Engineer: The target is a type II toxin-antitoxin system RelE/ParE family toxin from Haloferuviridae.

Target sequence: MVTSYEIALHKTAERELNDLEDTKADRLRDALRDVSRHEQPTQHDKVKQLEGQRGRFRVRVGDVRAICQLDKPRVLVLKVGNRKNVYDGIDNVGDRLQA

Starting minibinder sequence: ESLYAYYRRELERRFGSKLSPRQMRNLLEAFAEMNALYGPDMSRAEYERMMELLVAYVDRIIARMRAQ

The predicted pose of the binder on its target:
């Protein structure tokens, strides 16, 4: 019986994680590991379940967030963001419209 | 009703006739990602300010596309 989840990073999330300052990236990696080893990852205290797709949740560590999908036996990390860069998110919307 | 649900509907209402279905889907997906990352921690005032900026930016992008 599986009692922990394997962490997998989507290519986008991997790049975003690598762009973080090293300390922030390490803290997020540690939190993701803790969440993946929790008996019920979506019940972890760093986790907030998200509206919409079942199994979608957010992990928060300080200003850093990761959007995850629980996809047994994996936790798939889809996006990583830093609250200090919220306006970068607006710029990305424009890029997606023009692509 | 949540701020996310309200503004998702507002984006569809405001831009649904100005964007292709693919463009509208891309807008809504990007908005969902922004909301998931940052929305739960925002005050109502912060969320409303973010949405004002987003709407203004999308309006400008659409205007540029039409001028070409």
């Amino acid at each position: 019986m599986v009692t922990s989840y394997e962490i997998a990073l989507h290519k986008t999330a991997e790049r975003e994680l690598n762009d973080l300052e090293d300390t922030k990236a390490d803290r997020l990696r540690d939190a993701l590991r803790d969440v993946s080893r929790h008996e019920q990852p979506t019940q972890h205290d760093k986790v907030k379940q998200l509206e919409g797709q079942r199994g979608r949740f957010r992990v928060r560590v300080g200003d850093v967030r990761a959007i995850c999908q629980l996809d047994k036996p994996r936790v798939l990390v889809l996006k990583v963001g830093n609250r200090k860069n919220v306006y970068d998110g607006i710029d990305n919307v424009g890029d997606r419209l023009q692509a | 009703e949540s701020l996310y649900a309200y503004y998702r509907r507002e984006l569809e209402r405001r831009f649904g006739s100005k964007l292709s279905p693919r463009q509208m889907r891309n807008l809504l997906e990007a908005f969902a990602e922004m909301n998931a990352l940052y929305g739960p921690d925002m005050s109502r005032a912060e969320y409303e300010r973010m949405m004002e900026l987003l709407v203004a930016y999308v309006d400008r992008i659409i205007a540029r596309m039409r001028a070409q």

Analyst: All structures and outcomes here are computational predictions, judged at the binding interface rather than measured.

Engineer: The first round is Asn26Ala, in the binder's second helix. What happens?

Analyst: Predicted binding is improved, and this becomes the running best. Asparagine only grazes the target's Arg96, whereas alanine settles against it. A small side chain that favors a helix may allow a closer fit.

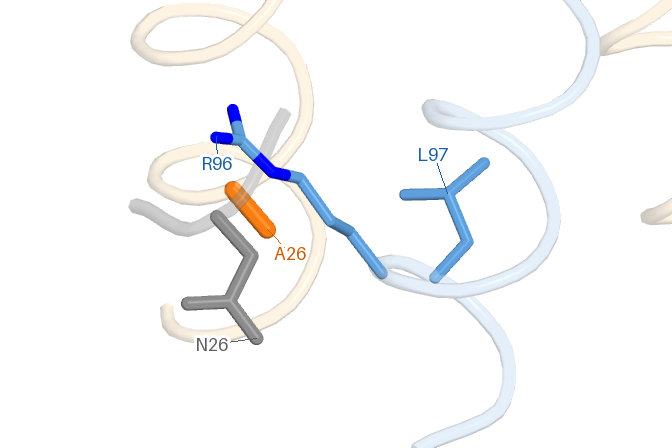
Asn26Ala, with the old side chain in gray, the new one in orange, and target residues Arg96 and Leu97 in blue. The close-ups each come from a single predicted structure, whose polar contacts are dashed; only those that persist from model to model count as bonds in the text.

Engineer: What about Glu46Met, in the third helix?

Analyst: Predicted binding is essentially unchanged, so Glu46 stays. Methionine gives up a salt bridge to the target's Arg83 for a faint touch, and binder Leu37 loses its backbone hydrogen bond to target Arg65. Neither loss appears to cost much here.

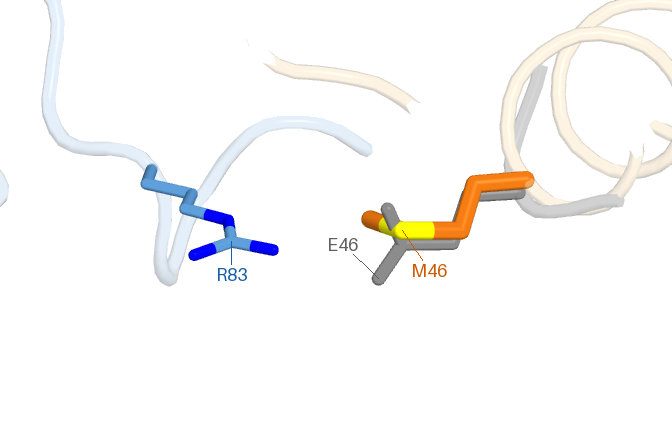
Glu46Met beside the target's Arg83.

Engineer: And Ala30Phe, in the second helix?

Analyst: That is a better predicted binder, and Phe30 is carried forward. Alanine meets only the target's Arg96, while the ring also reaches Ile90, Asn92 and Val93. Binder Met34 and Leu53 gain contact with target Val86 and Ile90, respectively. Fuller coverage of this target helix's hydrophobic face probably explains the gain.

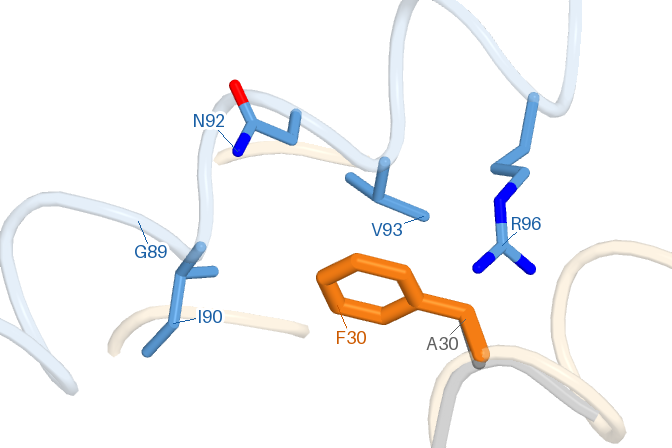
Ala30Phe with target residues Gly89, Ile90, Asn92, Val93 and Arg96.

Engineer: How does Pro40Asp fare, near the end of the second helix?

Analyst: It leaves predicted binding about the same, and Pro40 is retained. Proline rests against the target's Lys48, and aspartate forms salt bridges with Lys48 and Arg58. However, binder Asp41 trades target Arg58 for Arg83, and binder Leu37 loses its backbone hydrogen bond to Arg58. The gains and losses may cancel.

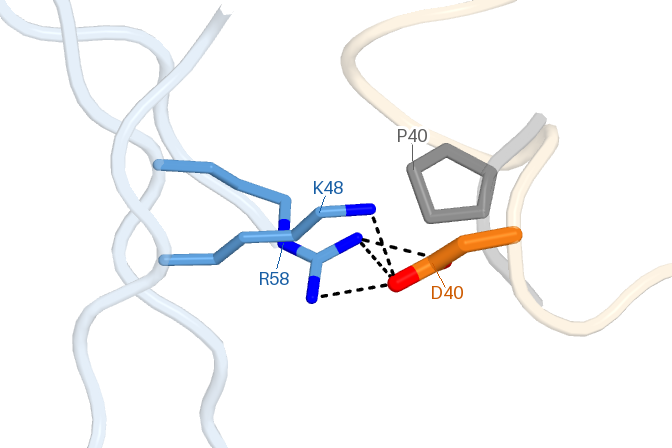
Pro40Asp near the target's Lys48 and Arg58.

Engineer: What does Val58Ile do in the third helix?

Analyst: It is predicted to impair binding, so Val58 stays. Valine touches the target's Leu97, while isoleucine meets Val93 instead. The extra bulk may shift how the helices fit together, though the contacts do not clearly explain the loss.

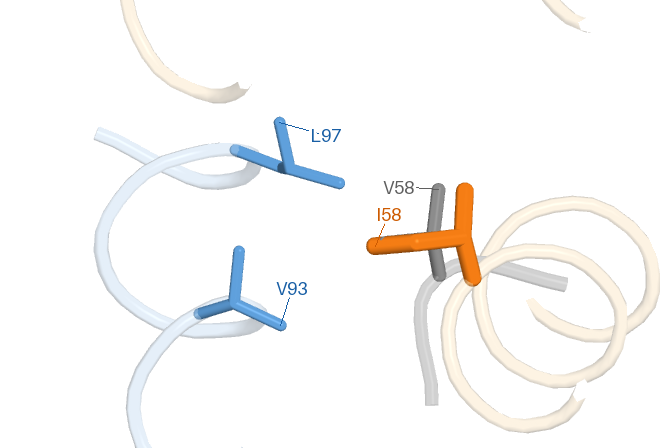
Val58Ile with the target's Val93 and Leu97.

Engineer: The next mutation is Tyr38Thr, in the second helix.

Analyst: Predicted binding is reduced, and Tyr38 is kept. Tyrosine lies across the target's Arg65, Gly81, Asn82, Arg83 and Val86, and hydrogen bonds to the Asn82 backbone. Threonine keeps only the contacts with Arg83 and Val86. It also has a hydroxyl, but seems too short to make that bond or cover the same surface.

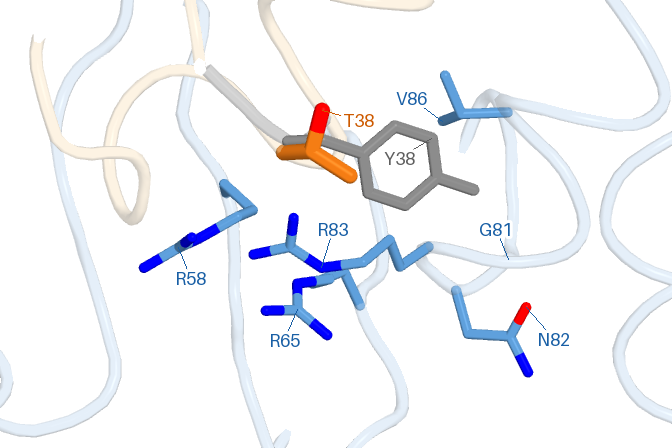
Tyr38Thr among target residues Arg58, Arg65, Gly81, Asn82, Arg83 and Val86.

Engineer: What comes of Arg49Leu, in the third helix?

Analyst: Predicted binding holds steady, and the running best stands. Both side chains lean on the target's Tyr87, which suggests that leucine and the hydrocarbon stem of arginine serve about equally well against that ring.

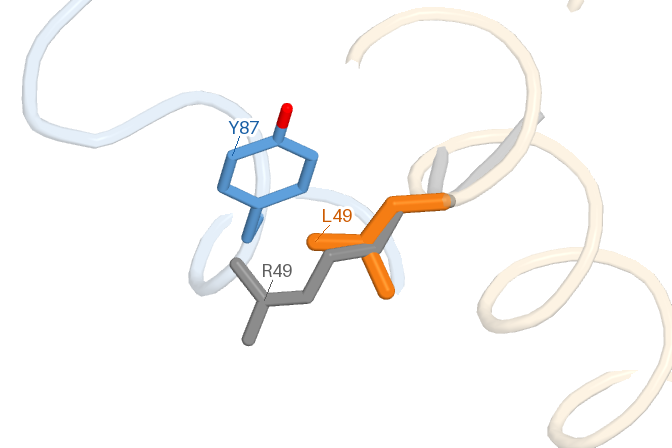
Arg49Leu beside the target's Tyr87.

Engineer: And Glu33Gln, in the second helix?

Analyst: This is a poorer predicted binder, so Glu33 remains. Glutamate forms salt bridges with the target's Lys79 and Arg96. Glutamine still touches Lys79 and hydrogen bonds to Arg96, but is neutral. Since the shapes are so alike, the missing negative charge is the likely cause.

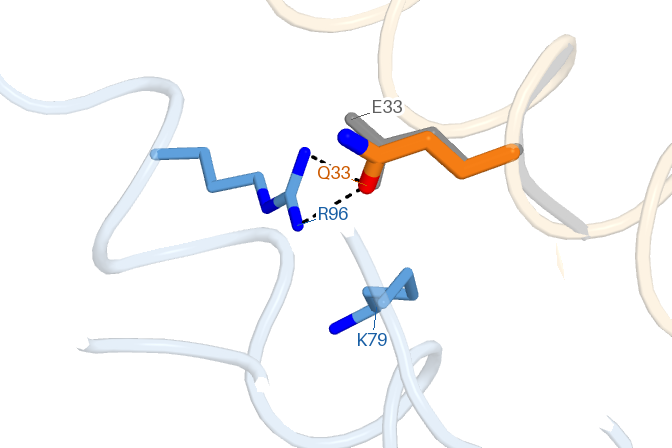
Glu33Gln with the target's Lys79 and Arg96.

Engineer: This round returns to binder position 26 with Ala26Trp.

Analyst: Predicted binding is sharply reduced, and Ala26 stays. Tryptophan touches the target's Arg96, as alanine does, but binder Phe30 loses contact with target Asn92 and Arg96. Binder Arg22 also loses its hydrogen bond to the backbone of target Leu97. The large indole probably crowds its neighbors out of position.

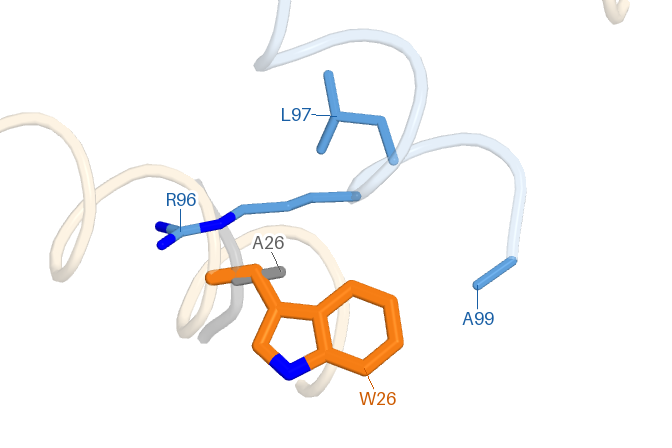
Ala26Trp near target residues Arg96, Leu97 and Ala99.

Engineer: What about Leu37Trp, further along the second helix?

Analyst: It is a far poorer predicted binder and is set aside. Leucine fits against the target's Arg65, Ile67 and Gly81. Tryptophan keeps those contacts and the backbone hydrogen bonds, and extends to Lys79 and Val80. Yet binder Glu33 loses its salt bridge to target Lys79, while binder Ala36 and Tyr38 part from target Ile67 and Arg65, respectively. The ring seems to gain its surface by displacing more useful interactions.

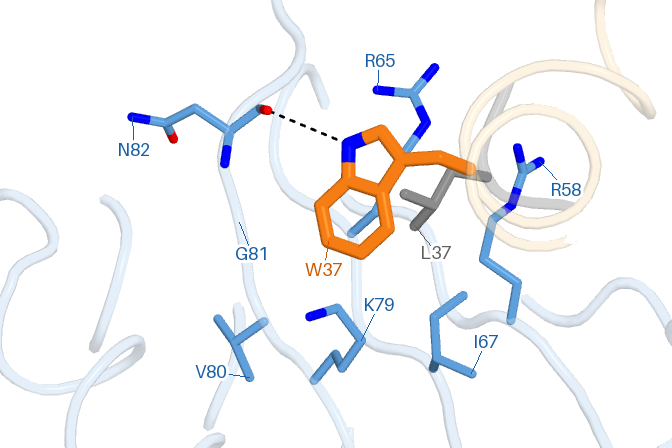
Leu37Trp with target residues Arg58, Arg65, Ile67, Lys79, Val80, Gly81 and Asn82.

Engineer: How does Tyr57Glu fare, in the third helix?

Analyst: It is predicted to improve binding, and Glu57 joins the running best. Tyrosine contacts the target's Ile90, Asp91 and Val93. Glutamate keeps Ile90 and Val93 but puts a negative charge near Asp91, which would normally be unfavorable. Binder Ile61 newly reaches target Val93, so removing the ring may help the helix settle, but the contacts do not fully explain the gain.

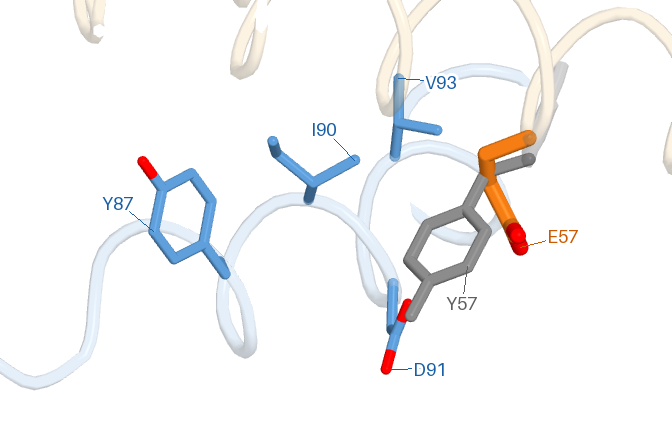
Tyr57Glu among target residues Tyr87, Ile90, Asp91 and Val93.

Engineer: And Arg49Lys, in the same helix?

Analyst: Predicted binding is effectively unchanged, so Arg49 is retained. Lysine preserves both the positive charge and the contact with the target's Tyr87. Together with the leucine result, this suggests a tolerant position.

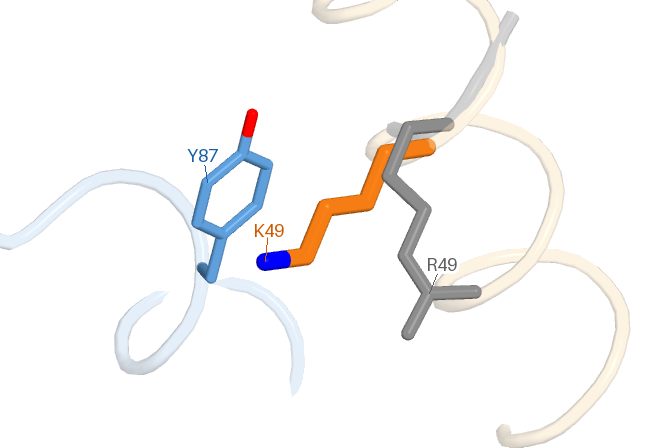
Arg49Lys beside the target's Tyr87.

Engineer: What does Ile61Thr do, later in that helix?

Analyst: It gives a comparable predicted binder, and Ile61 stays. Both residues touch the target's Gly94 and Leu97, but threonine exchanges Val93 for Gln98. Binder Val58 picks up target Val93 and binder Met65 reaches target Gln98, perhaps compensating for the smaller, more polar side chain.

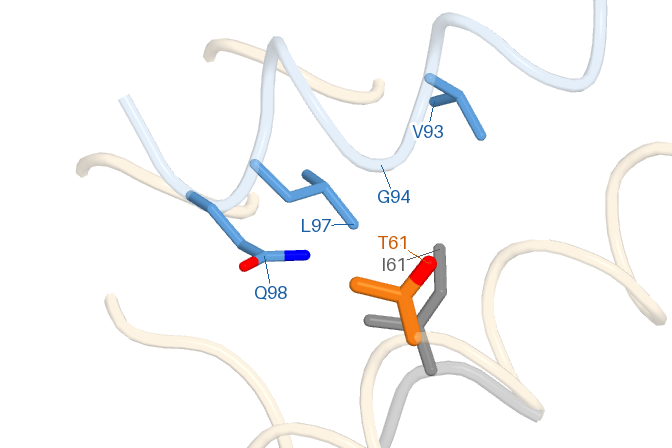
Ile61Thr with target residues Val93, Gly94, Leu97 and Gln98.

Engineer: Back in the second helix, the mutation is Phe30Ile.

Analyst: That is predicted to impair binding, so Phe30 is kept. Isoleucine still meets the target's Val93 and Arg96 but falls short of Ile90. Binder Met34 shifts from target Val86 to Ile90, and binder Leu54 loses target Ile90 and Val93. Hydrophobic character alone seems insufficient without the ring's reach.

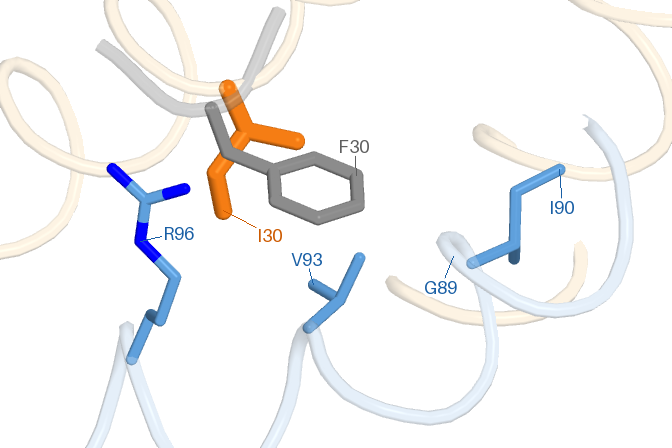
Phe30Ile near target residues Gly89, Ile90, Val93 and Arg96.

Engineer: What about Glu33Trp, a turn further on?

Analyst: Predicted binding is reduced, and the running best keeps Glu33. Tryptophan spreads over the target's Ile67, Leu78 and Lys79 but forfeits the salt bridges to Lys79 and Arg96. As with glutamine, the lost charge is the likely problem, and added surface does not appear to replace it.

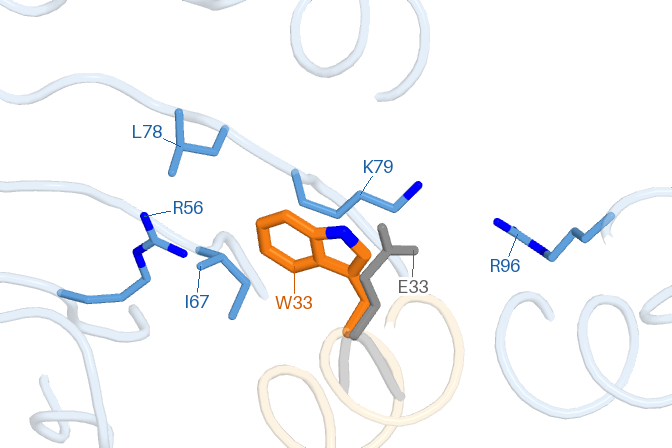
Glu33Trp with target residues Arg56, Ile67, Leu78, Lys79 and Arg96.

Engineer: And Tyr38Trp, in the same helix?

Analyst: The result is a poorer predicted binder, so Tyr38 remains. Tryptophan touches the same target residues as tyrosine, but lacks the hydrogen bond to the backbone of target Asn82. Threonine loses that bond too, which suggests that the placement of tyrosine's hydroxyl matters.

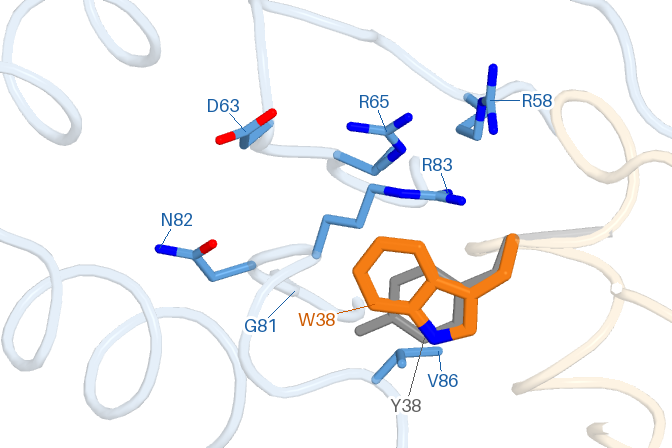
Tyr38Trp among target residues Arg58, Asp63, Arg65, Gly81, Asn82, Arg83 and Val86.

Engineer: How does Phe30Met compare with the running best?

Analyst: It is predicted to impair binding and is not kept. Like isoleucine, methionine holds the target's Val93 and Arg96 but misses Ile90, and binder Met34 again moves from target Val86 to Ile90. A flexible chain apparently covers this patch less well than a broad, flat ring.

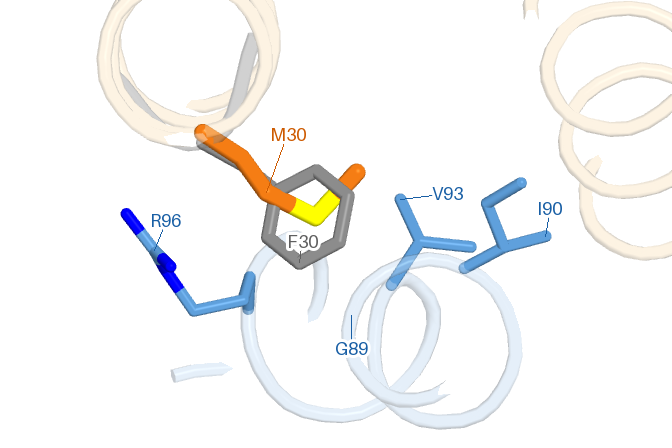
Phe30Met near target residues Gly89, Ile90, Val93 and Arg96.

Engineer: What happens with Asp41Tyr, at the end of the second helix?

Analyst: Predicted binding is greatly reduced, so Asp41 stays. Aspartate forms salt bridges with the target's Arg58 and Arg65, whereas tyrosine merely lies against Lys48 and Arg58. Binder Glu33 also loses its salt bridge to target Lys79. A bulky, neutral ring probably suits this positively charged patch poorly and disturbs the fit further along the helix.

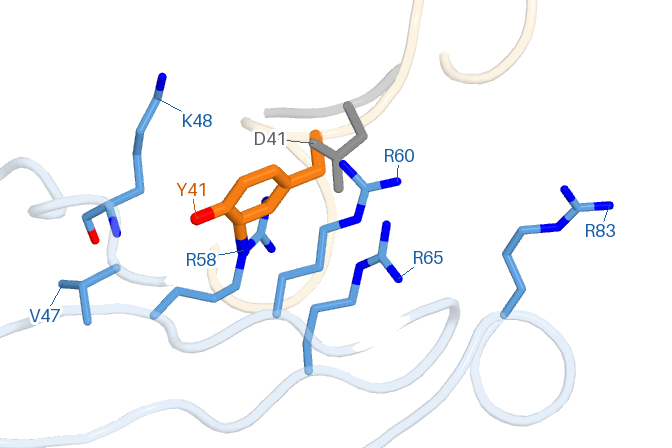
Asp41Tyr with target residues Val47, Lys48, Arg58, Arg60, Arg65 and Arg83.

Engineer: And Leu27Met, earlier in that helix?

Analyst: Predicted binding is about the same, and Leu27 is retained. Either side chain only brushes the target's Val93 and Leu97, so this hydrophobic swap probably has little interface to affect.

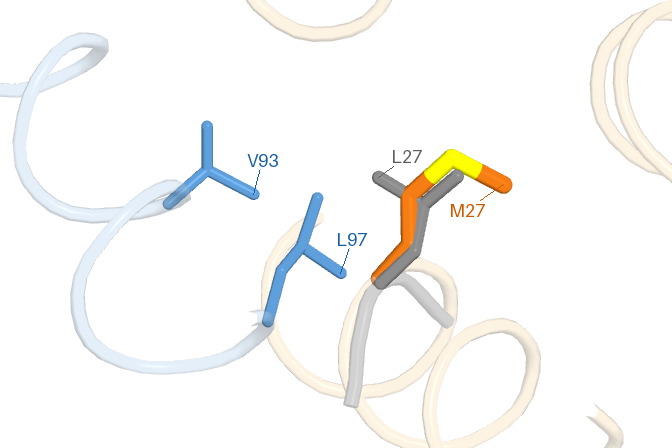
Leu27Met beside the target's Val93 and Leu97.

Engineer: Which design is best overall?

Analyst: The one carrying Asn26Ala + Ala30Phe + Tyr57Glu, a far better predicted binder than the start, with a confidently modelled interface.

Its sequence is: ESLYAYYRRELERRFGSKLSPRQMRALLEFFAEMNALYGPDMSRAEYERMMELLVAEVDRIIARMRAQ

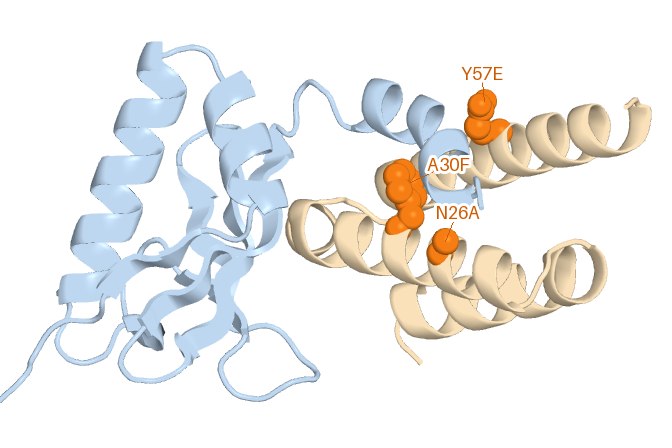
The whole final complex, with the target in pale blue, the binder in pale orange, and the side chains changed by Asn26Ala + Ala30Phe + Tyr57Glu as orange spheres.

Engineer: So what does this target want from a binder?

Analyst: The predictions favor an interface carried mainly by the binder's second helix. Position 26 does best with a small alanine against the target's Arg96, and position 30 with phenylalanine spanning target Ile90, Val93 and Arg96. Leucine at 37 fits the target's strands, and tyrosine at 38 combines broad contact with a hydrogen bond to the backbone of target Asn82. Acidic side chains are favored at 33, facing target Lys79 and Arg96, and at 41, facing target Arg58 and Arg65.

On the binder's third helix, the predictions prefer glutamate to tyrosine at 57 and valine to isoleucine at 58, for less certain reasons. Binder positions 27, 40, 46, 49 and 61 tolerate the mutations tried. The changes to avoid, on these predictions, are removing the charge at 33 or 41, giving up the ring at 30 or the tyrosine at 38, and placing tryptophan at 26 or 37, where its bulk appears to cost neighboring residues their contacts.